Interviewer: The target is a Rieske domain-containing protein from the Parcubacteria group: MEFELWYEDFSIAELMKVACKIDDEDLVDRGWKSFDCFGGKTCLILKDEEGLRGFVNVCPHMGGSTEPTAKDDGTKVLKCTFHAAEFDIITGQRLSGLAPEGSGLRALTVEEKGGVIYYS

The starting nanobody, numbered sequentially, is: EVQLVESGGGLVQPGGSLTLSCAASGSTISNKYLAWYRQAPGKKRELVAGITSRGRTYYMDSVKGRFTISRDNAKNSVYLQMNSLRAEDTAVYYCAALNVRYSSTGAEIDYWGQGTLVTVSS

Predicted starting complex, target first:
């Protein structure tokens, strides 16, 4: 009821879409899942020792995608597949590369309920 | 509610060093992602360094090897050691904290300090 259209100001801002199950094979095996979102974009869900989070997977440099990547020193980053820009795997904020200074991936609001991960 | 207070900013010559401190109050930071951001005049605020609850560190490329982030959970504090300072490091530096775990806001910073000015000038 609280999320029906008659509560438009509240319901639209809080409507959540399904990303995947918490026991999704990719999420369990590697700690992240890529999925189609917002009718034409790609999103990431990440689950690790720091928690559950998500991003719209659009690199701000040229619209490429990123992928969680372990660097030689053991740190994980979100690495752009086109231009080697790197983003903080916790906040999505730029660390290096050709992405504009101060830029980052758009963070999703994510929530787990009943074994299902929702996003908005 | 967590309140974050930065200190240690000031005027320093190129090649110099400063240590920034950030003391938290209100609740513990031991389970939070902690970070330093900076904002130079006319520029967007940018992530400088971050440190997870388990001690994993991340650095923007231009400061890697010169800056070191650290945390002292017993003192509810986070630090930024800045060495080999350059004019382009001049900015207001902000302490930041984030509940990453099962946050419904995702990866957005939950708490910001008021900032401390670092000026690197000859």

Designer: Every structure and binding effect here is computed, not measured.

Interviewer: The first round changes binder serine 103, which grazes target Val110 from CDR3, to arginine. Does binding get worse or better?

Designer: Most likely neither, by prediction, so serine stays. Arginine only brushes target Val110 and Glu112. Elsewhere, binder Arg56 gains a salt bridge to target Glu49, while binder Arg101 loses its contacts.

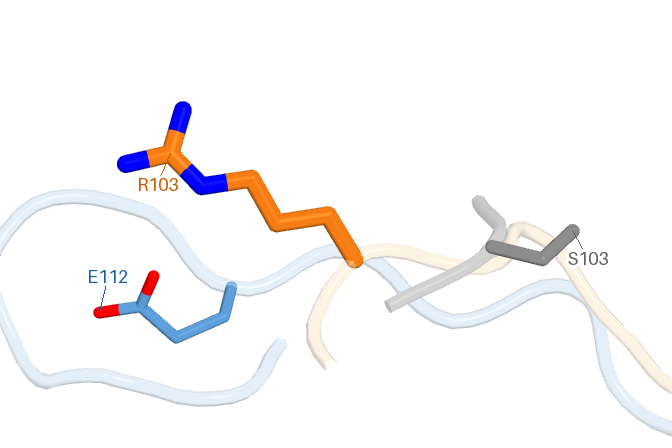
Serine 103 (gray, overlaid on the new pose) to arginine (orange), with target Glu112 (blue). Throughout, dashed lines are the polar contacts of just the one model drawn; the text goes by what most predictions agree on, which may be fewer bonds.

Interviewer: In CDR2, binder Arg54 forms a salt bridge with target Glu49. Does arginine 54 to tyrosine make a weaker binder?

Designer: Yes, predicted binding is weaker. No reliable pose emerges, so blaming the lost charge pair is an inference.

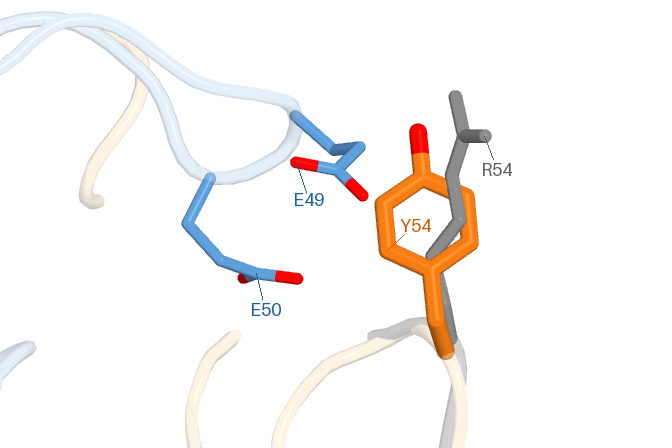
Arginine 54 to tyrosine, with target Glu49 and Glu50.

Interviewer: In CDR1, binder Tyr33 hydrogen-bonds to target Asp88 and rests against Ile90 and Thr91. I only have budget for improvements. Does tyrosine 33 to histidine qualify?

Designer: It doesn't; predicted binding goes down. The pose is uncertain, but the shorter histidine may be unable to supply both the bond and the packing.

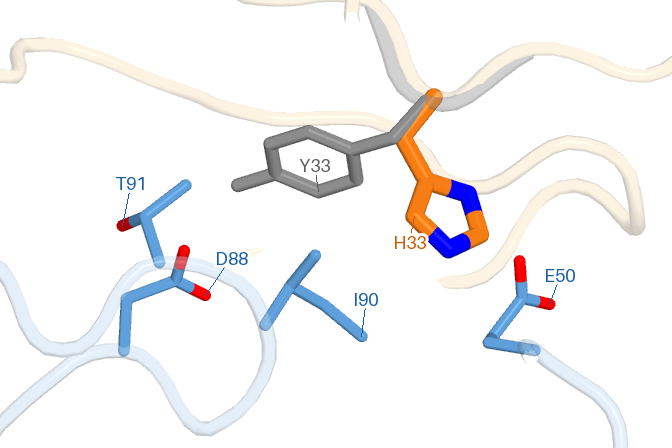
Tyrosine 33 to histidine, overlaid on the earlier pose, with target Asp88, Ile90 and Thr91.

Interviewer: Binder Tyr58, in CDR2, lies against target Thr75 and Ile89. Does tyrosine 58 to arginine undermine what the design does well?

Designer: No, it builds on it in the predictions, becoming the best design so far. Arginine lies against target Asp88 and Leu95, and its salt bridge to Asp88 probably explains the gain. Binder Arg56 also pairs with target Glu49 and Glu50, though binder Thr52 and Arg101 lose contacts.

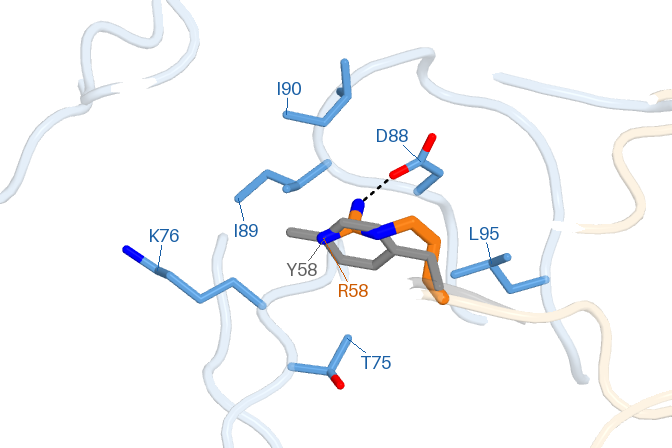
Tyrosine 58 to arginine, with target Thr75, Asp88, Ile89 and Leu95.

Interviewer: In CDR3, binder Val100 touches target Glu50 and shares a backbone hydrogen bond with Gly51. Does valine 100 to tyrosine improve or worsen binding?

Designer: Worsens it, as modelled. Tyrosine hydrogen-bonds to target Glu50, but the backbone bond disappears, as does binder Arg56's salt bridge to Glu50. The ring may fit poorly against this loop.

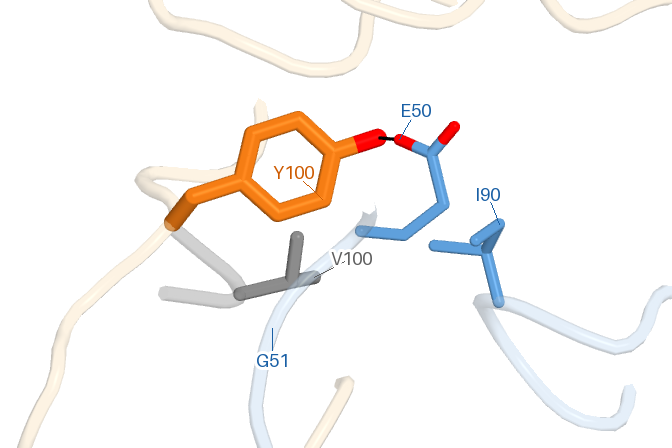
Valine 100 to tyrosine, with target Glu50 and Gly51.

Interviewer: This round combines binder arginine 56 to histidine with glutamate 108 to arginine. Arg56 pairs with target Glu49 and Glu50; Glu108, in CDR3, skims target Thr91, Gln93, Leu105 and Ala107. The consequence?

Designer: Improvement. The predicted gain is large, and both edits carry forward. His56 makes no lasting contact, while Arg108 hydrogen-bonds to target Thr109 and the backbone of target Ala107. Arginine donates hydrogen bonds that glutamate cannot, which may help, but neither edit can be credited alone.

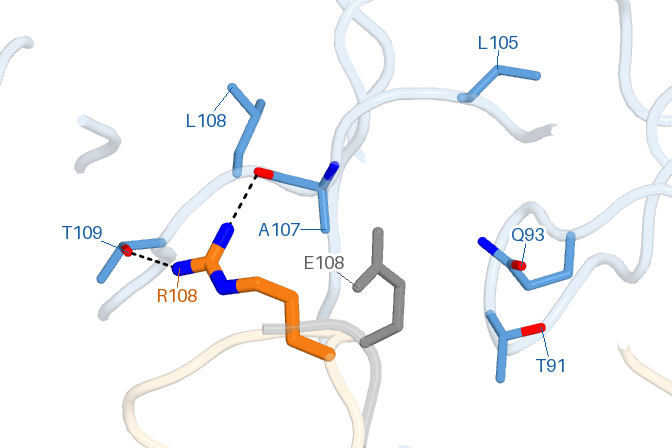
Glutamate 108 to arginine, with target Thr91, Ala107 and Thr109.

Interviewer: Binder Arg58 contacts target Asp88 and Leu95. Is binding worse or better with arginine 58 to histidine?

Designer: Worse, the prediction suggests. Histidine touches target Thr75 and hydrogen-bonds to Asp88. Despite added contacts from binder Thr52 and Met60, a mostly neutral ring seems a poor substitute for the salt bridge.

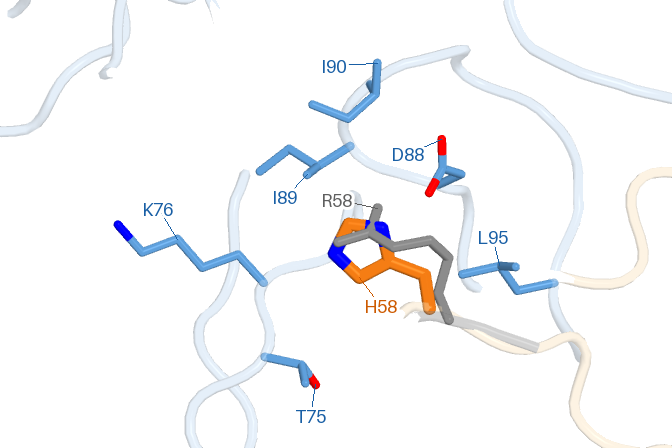
Arginine 58 to histidine, with target Thr75, Asp88 and Leu95.

Interviewer: Binder Val100 now sits against target Glu50, Gly51 and Arg53. Does valine 100 to leucine make a weaker binder?

Designer: No, a stronger one by prediction, and it becomes the best design so far. Leucine touches the same residues, so the contacts don't explain the gain; its extra reach may give a snugger fit.

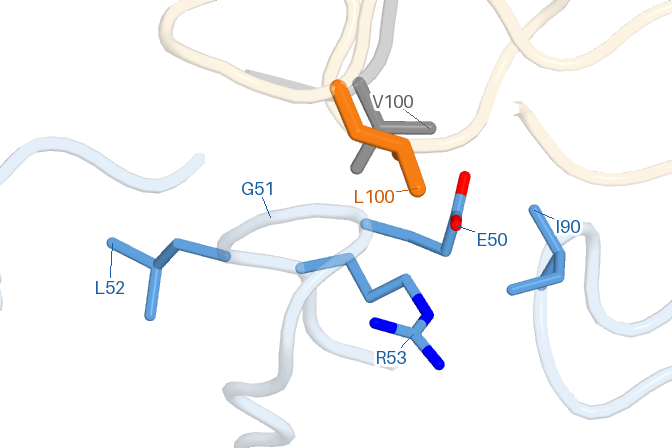
Valine 100 to leucine, with target Glu50, Gly51 and Arg53.

Interviewer: Binder Ser104, in CDR3, hardly reaches target Thr109. Does serine 104 to arginine earn a place in my budget?

Designer: It doesn't; computed binding is flat. Arginine also just grazes Thr109, apparently finding no partner for its charge.

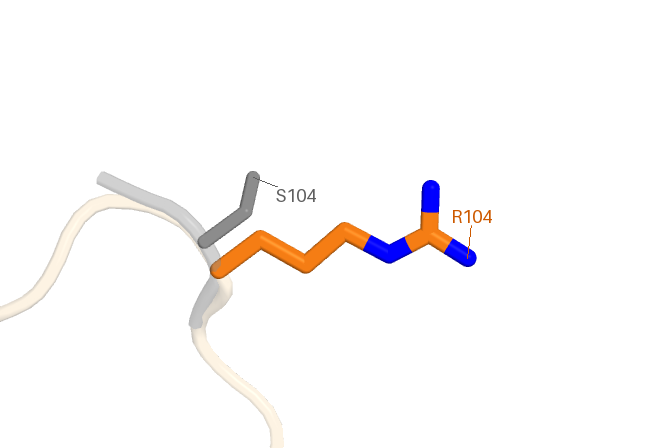
Serine 104 to arginine, with no target residue near enough to draw.

Interviewer: From that same glancing contact, does serine 104 to threonine undermine the best design so far?

Designer: No, it is predicted to keep pace, and serine stays. Contact with target Thr109 remains marginal, so the added methyl probably has little to rest on.

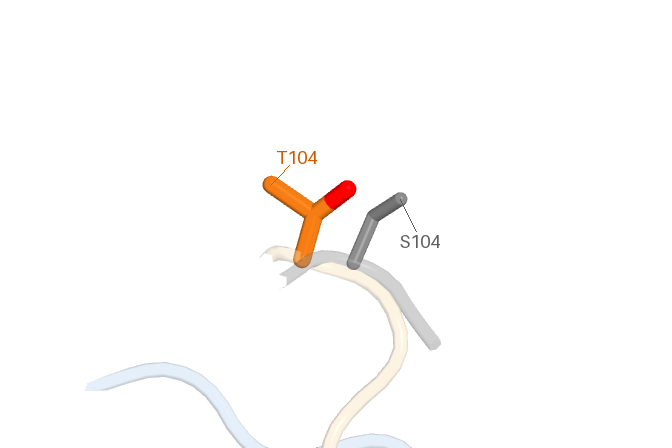
Serine 104 to threonine, with no target residue near enough to draw.

Interviewer: Binder Leu100 meets target Glu50, Gly51 and Arg53; binder Ala107 meets target Phe55 and Thr91. Does leucine 100 to tyrosine, with alanine 107 to tryptophan, improve or worsen binding?

Designer: Worsens it greatly, as modelled. Tyr100 hydrogen-bonds to target Glu50 but loses Arg53, and binder Ser53 loses its backbone bond to Glu50. Trp107 keeps alanine's partners and adds target Ala107. Crowding is plausible, and tyrosine fares poorly alone too, but tryptophan's share is unknown.

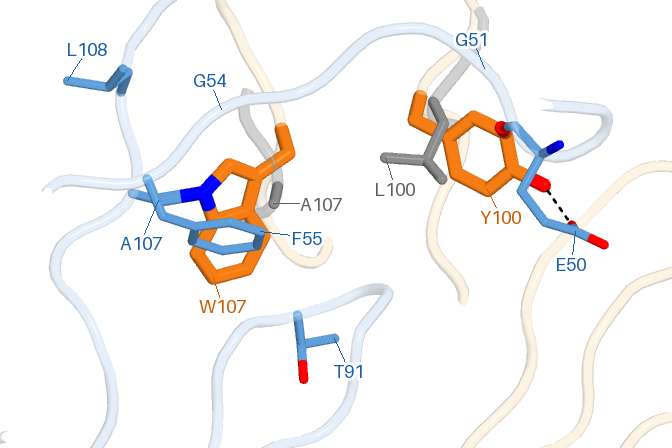
Leucine 100 to tyrosine and alanine 107 to tryptophan, with target Glu50, Gly51, Phe55 and Thr91.

Interviewer: In CDR2, binder Ser53 hydrogen-bonds to target Glu50 through backbone and side chain, while binder Thr57 brushes target Thr75. A verdict on serine 53 to asparagine plus threonine 57 to alanine?

Designer: Decline. The predicted drop is steep. Asn53 scarcely reaches Glu50, Ala57 still brushes Thr75, and binder Leu100 loses target Arg53. The lost hydrogen bonds are a plausible cause, though the edits aren't separated.

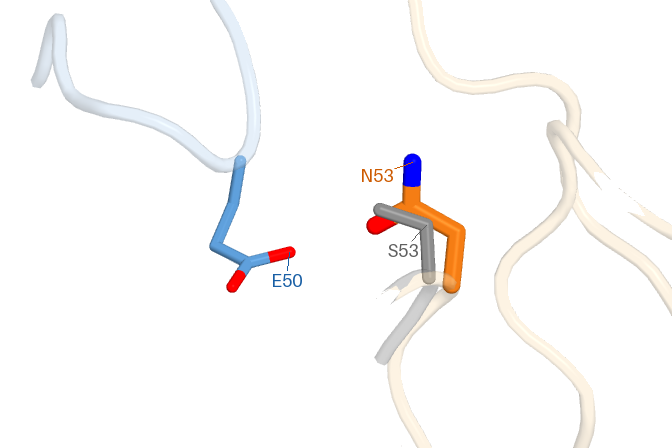
Serine 53 to asparagine, with target Glu50.

Interviewer: Back to binder Arg58, beside target Asp88 and Leu95. Is binding worse or better with arginine 58 to tryptophan?

Designer: Far worse, by prediction. There is no trustworthy pose to inspect, but tryptophan is bulky and cannot form the salt bridge, which may be why.

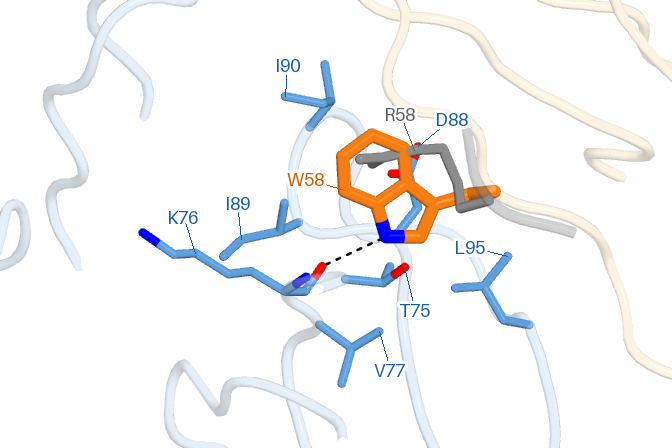
Arginine 58 to tryptophan, with target Thr75, Asp88 and Leu95.

Interviewer: Binder Thr52, in CDR2, rests on target Glu50, and binder Ser104 grazes target Thr109. Does threonine 52 to isoleucine, with serine 104 to lysine, weaken binding?

Designer: Yes, it is expected to be much weaker. The pose shifts, putting Ile52 against target Trp6 and Tyr7, and Lys104 against target Leu5. Since position 104 tolerates other edits, I suspect the larger, nonpolar isoleucine suits Glu50 poorly, but that isn't isolated.

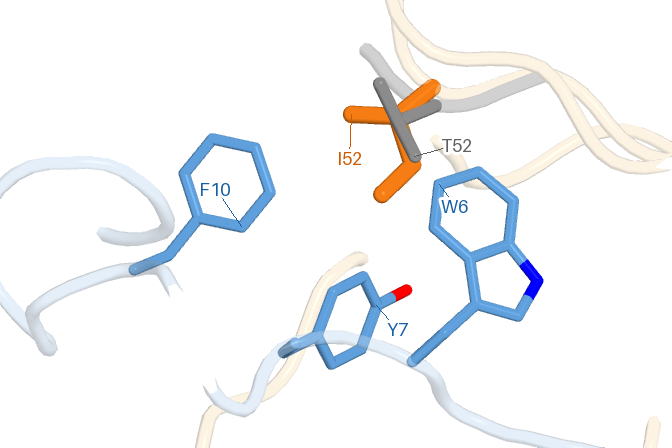
Threonine 52 to isoleucine, the old binder overlaid on the new pose, with target Trp6, Tyr7 and Phe10.

Interviewer: Binder Leu98, in CDR3, lightly touches target Ile90 and Thr91. Does leucine 98 to histidine qualify for my budget?

Designer: It doesn't; modelled binding goes down. Histidine settles against target Thr91, and binder Tyr33 and Leu100 gain contacts. However, binder Tyr37 loses target Gln93, and binder Ala107 loses target Phe55 and Thr91. Histidine may displace more useful packing than it adds.

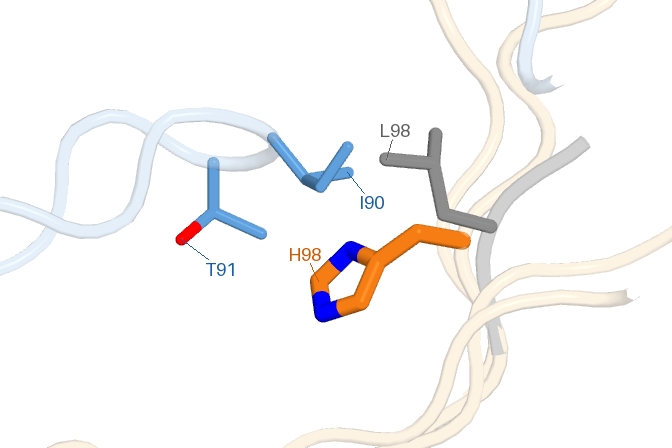
Leucine 98 to histidine, with target Ile90 and Thr91.

Interviewer: Binder Arg58 still pairs with target Asp88 and touches Leu95. Does reverting arginine 58 to tyrosine undermine the best design so far?

Designer: Yes, it severely undermines predicted binding. Tyrosine rests only on target Ile89, again suggesting that the salt bridge matters.

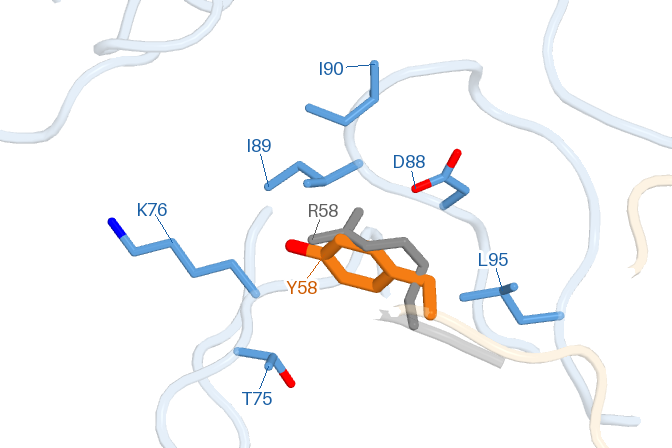
Arginine 58 to tyrosine, with target Asp88, Ile89 and Leu95.

Interviewer: Which design comes out best overall?

Designer: This one: EVQLVESGGGLVQPGGSLTLSCAASGSTISNKYLAWYRQAPGKKRELVAGITSRGHTRYMDSVKGRFTISRDNAKNSVYLQMNSLRAEDTAVYYCAALNLRYSSTGARIDYWGQGTLVTVSS

It carries arginine 56 to histidine, tyrosine 58 to arginine, valine 100 to leucine and glutamate 108 to arginine. Its predicted binding is far better than the start's, with a confidently modelled interface.

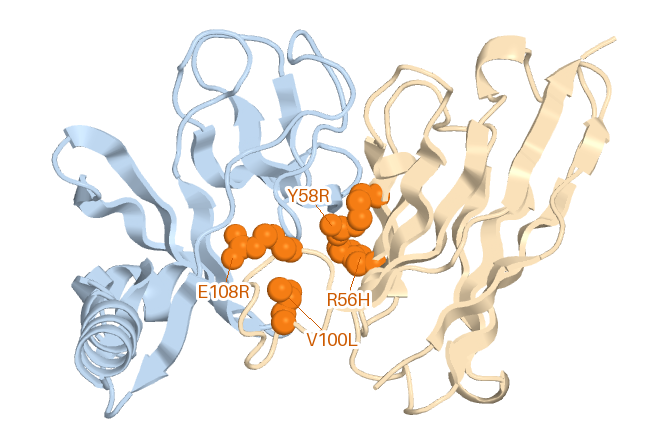
The final complex, with the target pale blue, the binder pale orange and the changed side chains as orange spheres.

Interviewer: What does this target want from a binder?

Designer: The predictions favor positive charges and hydrogen-bond donors facing its acidic loops. Target Asp88 takes binder Arg58 and Tyr33, target Glu49 takes binder Arg54, and target Glu50 takes the binder's small, polar Thr52 and Ser53.

In CDR3, they favor leucine at 100, with alanine retained at 107 and arginine at 108 reaching target Ala107 and Thr109, the last judged only alongside binder His56. The unedited framework contributes too: binder Tyr37 and Leu47 meet target Gln93, binder Asp61 bonds to target Leu95's backbone, and binder Lys64 pairs with target Asp73.

They disfavor rings at binder positions 58 and 100, tyrosine at 54, histidine at 33 or 98, and the paired edits that enlarge 52, 53 or 107. The edits at 103, or at 104 alone, offer no predicted gain.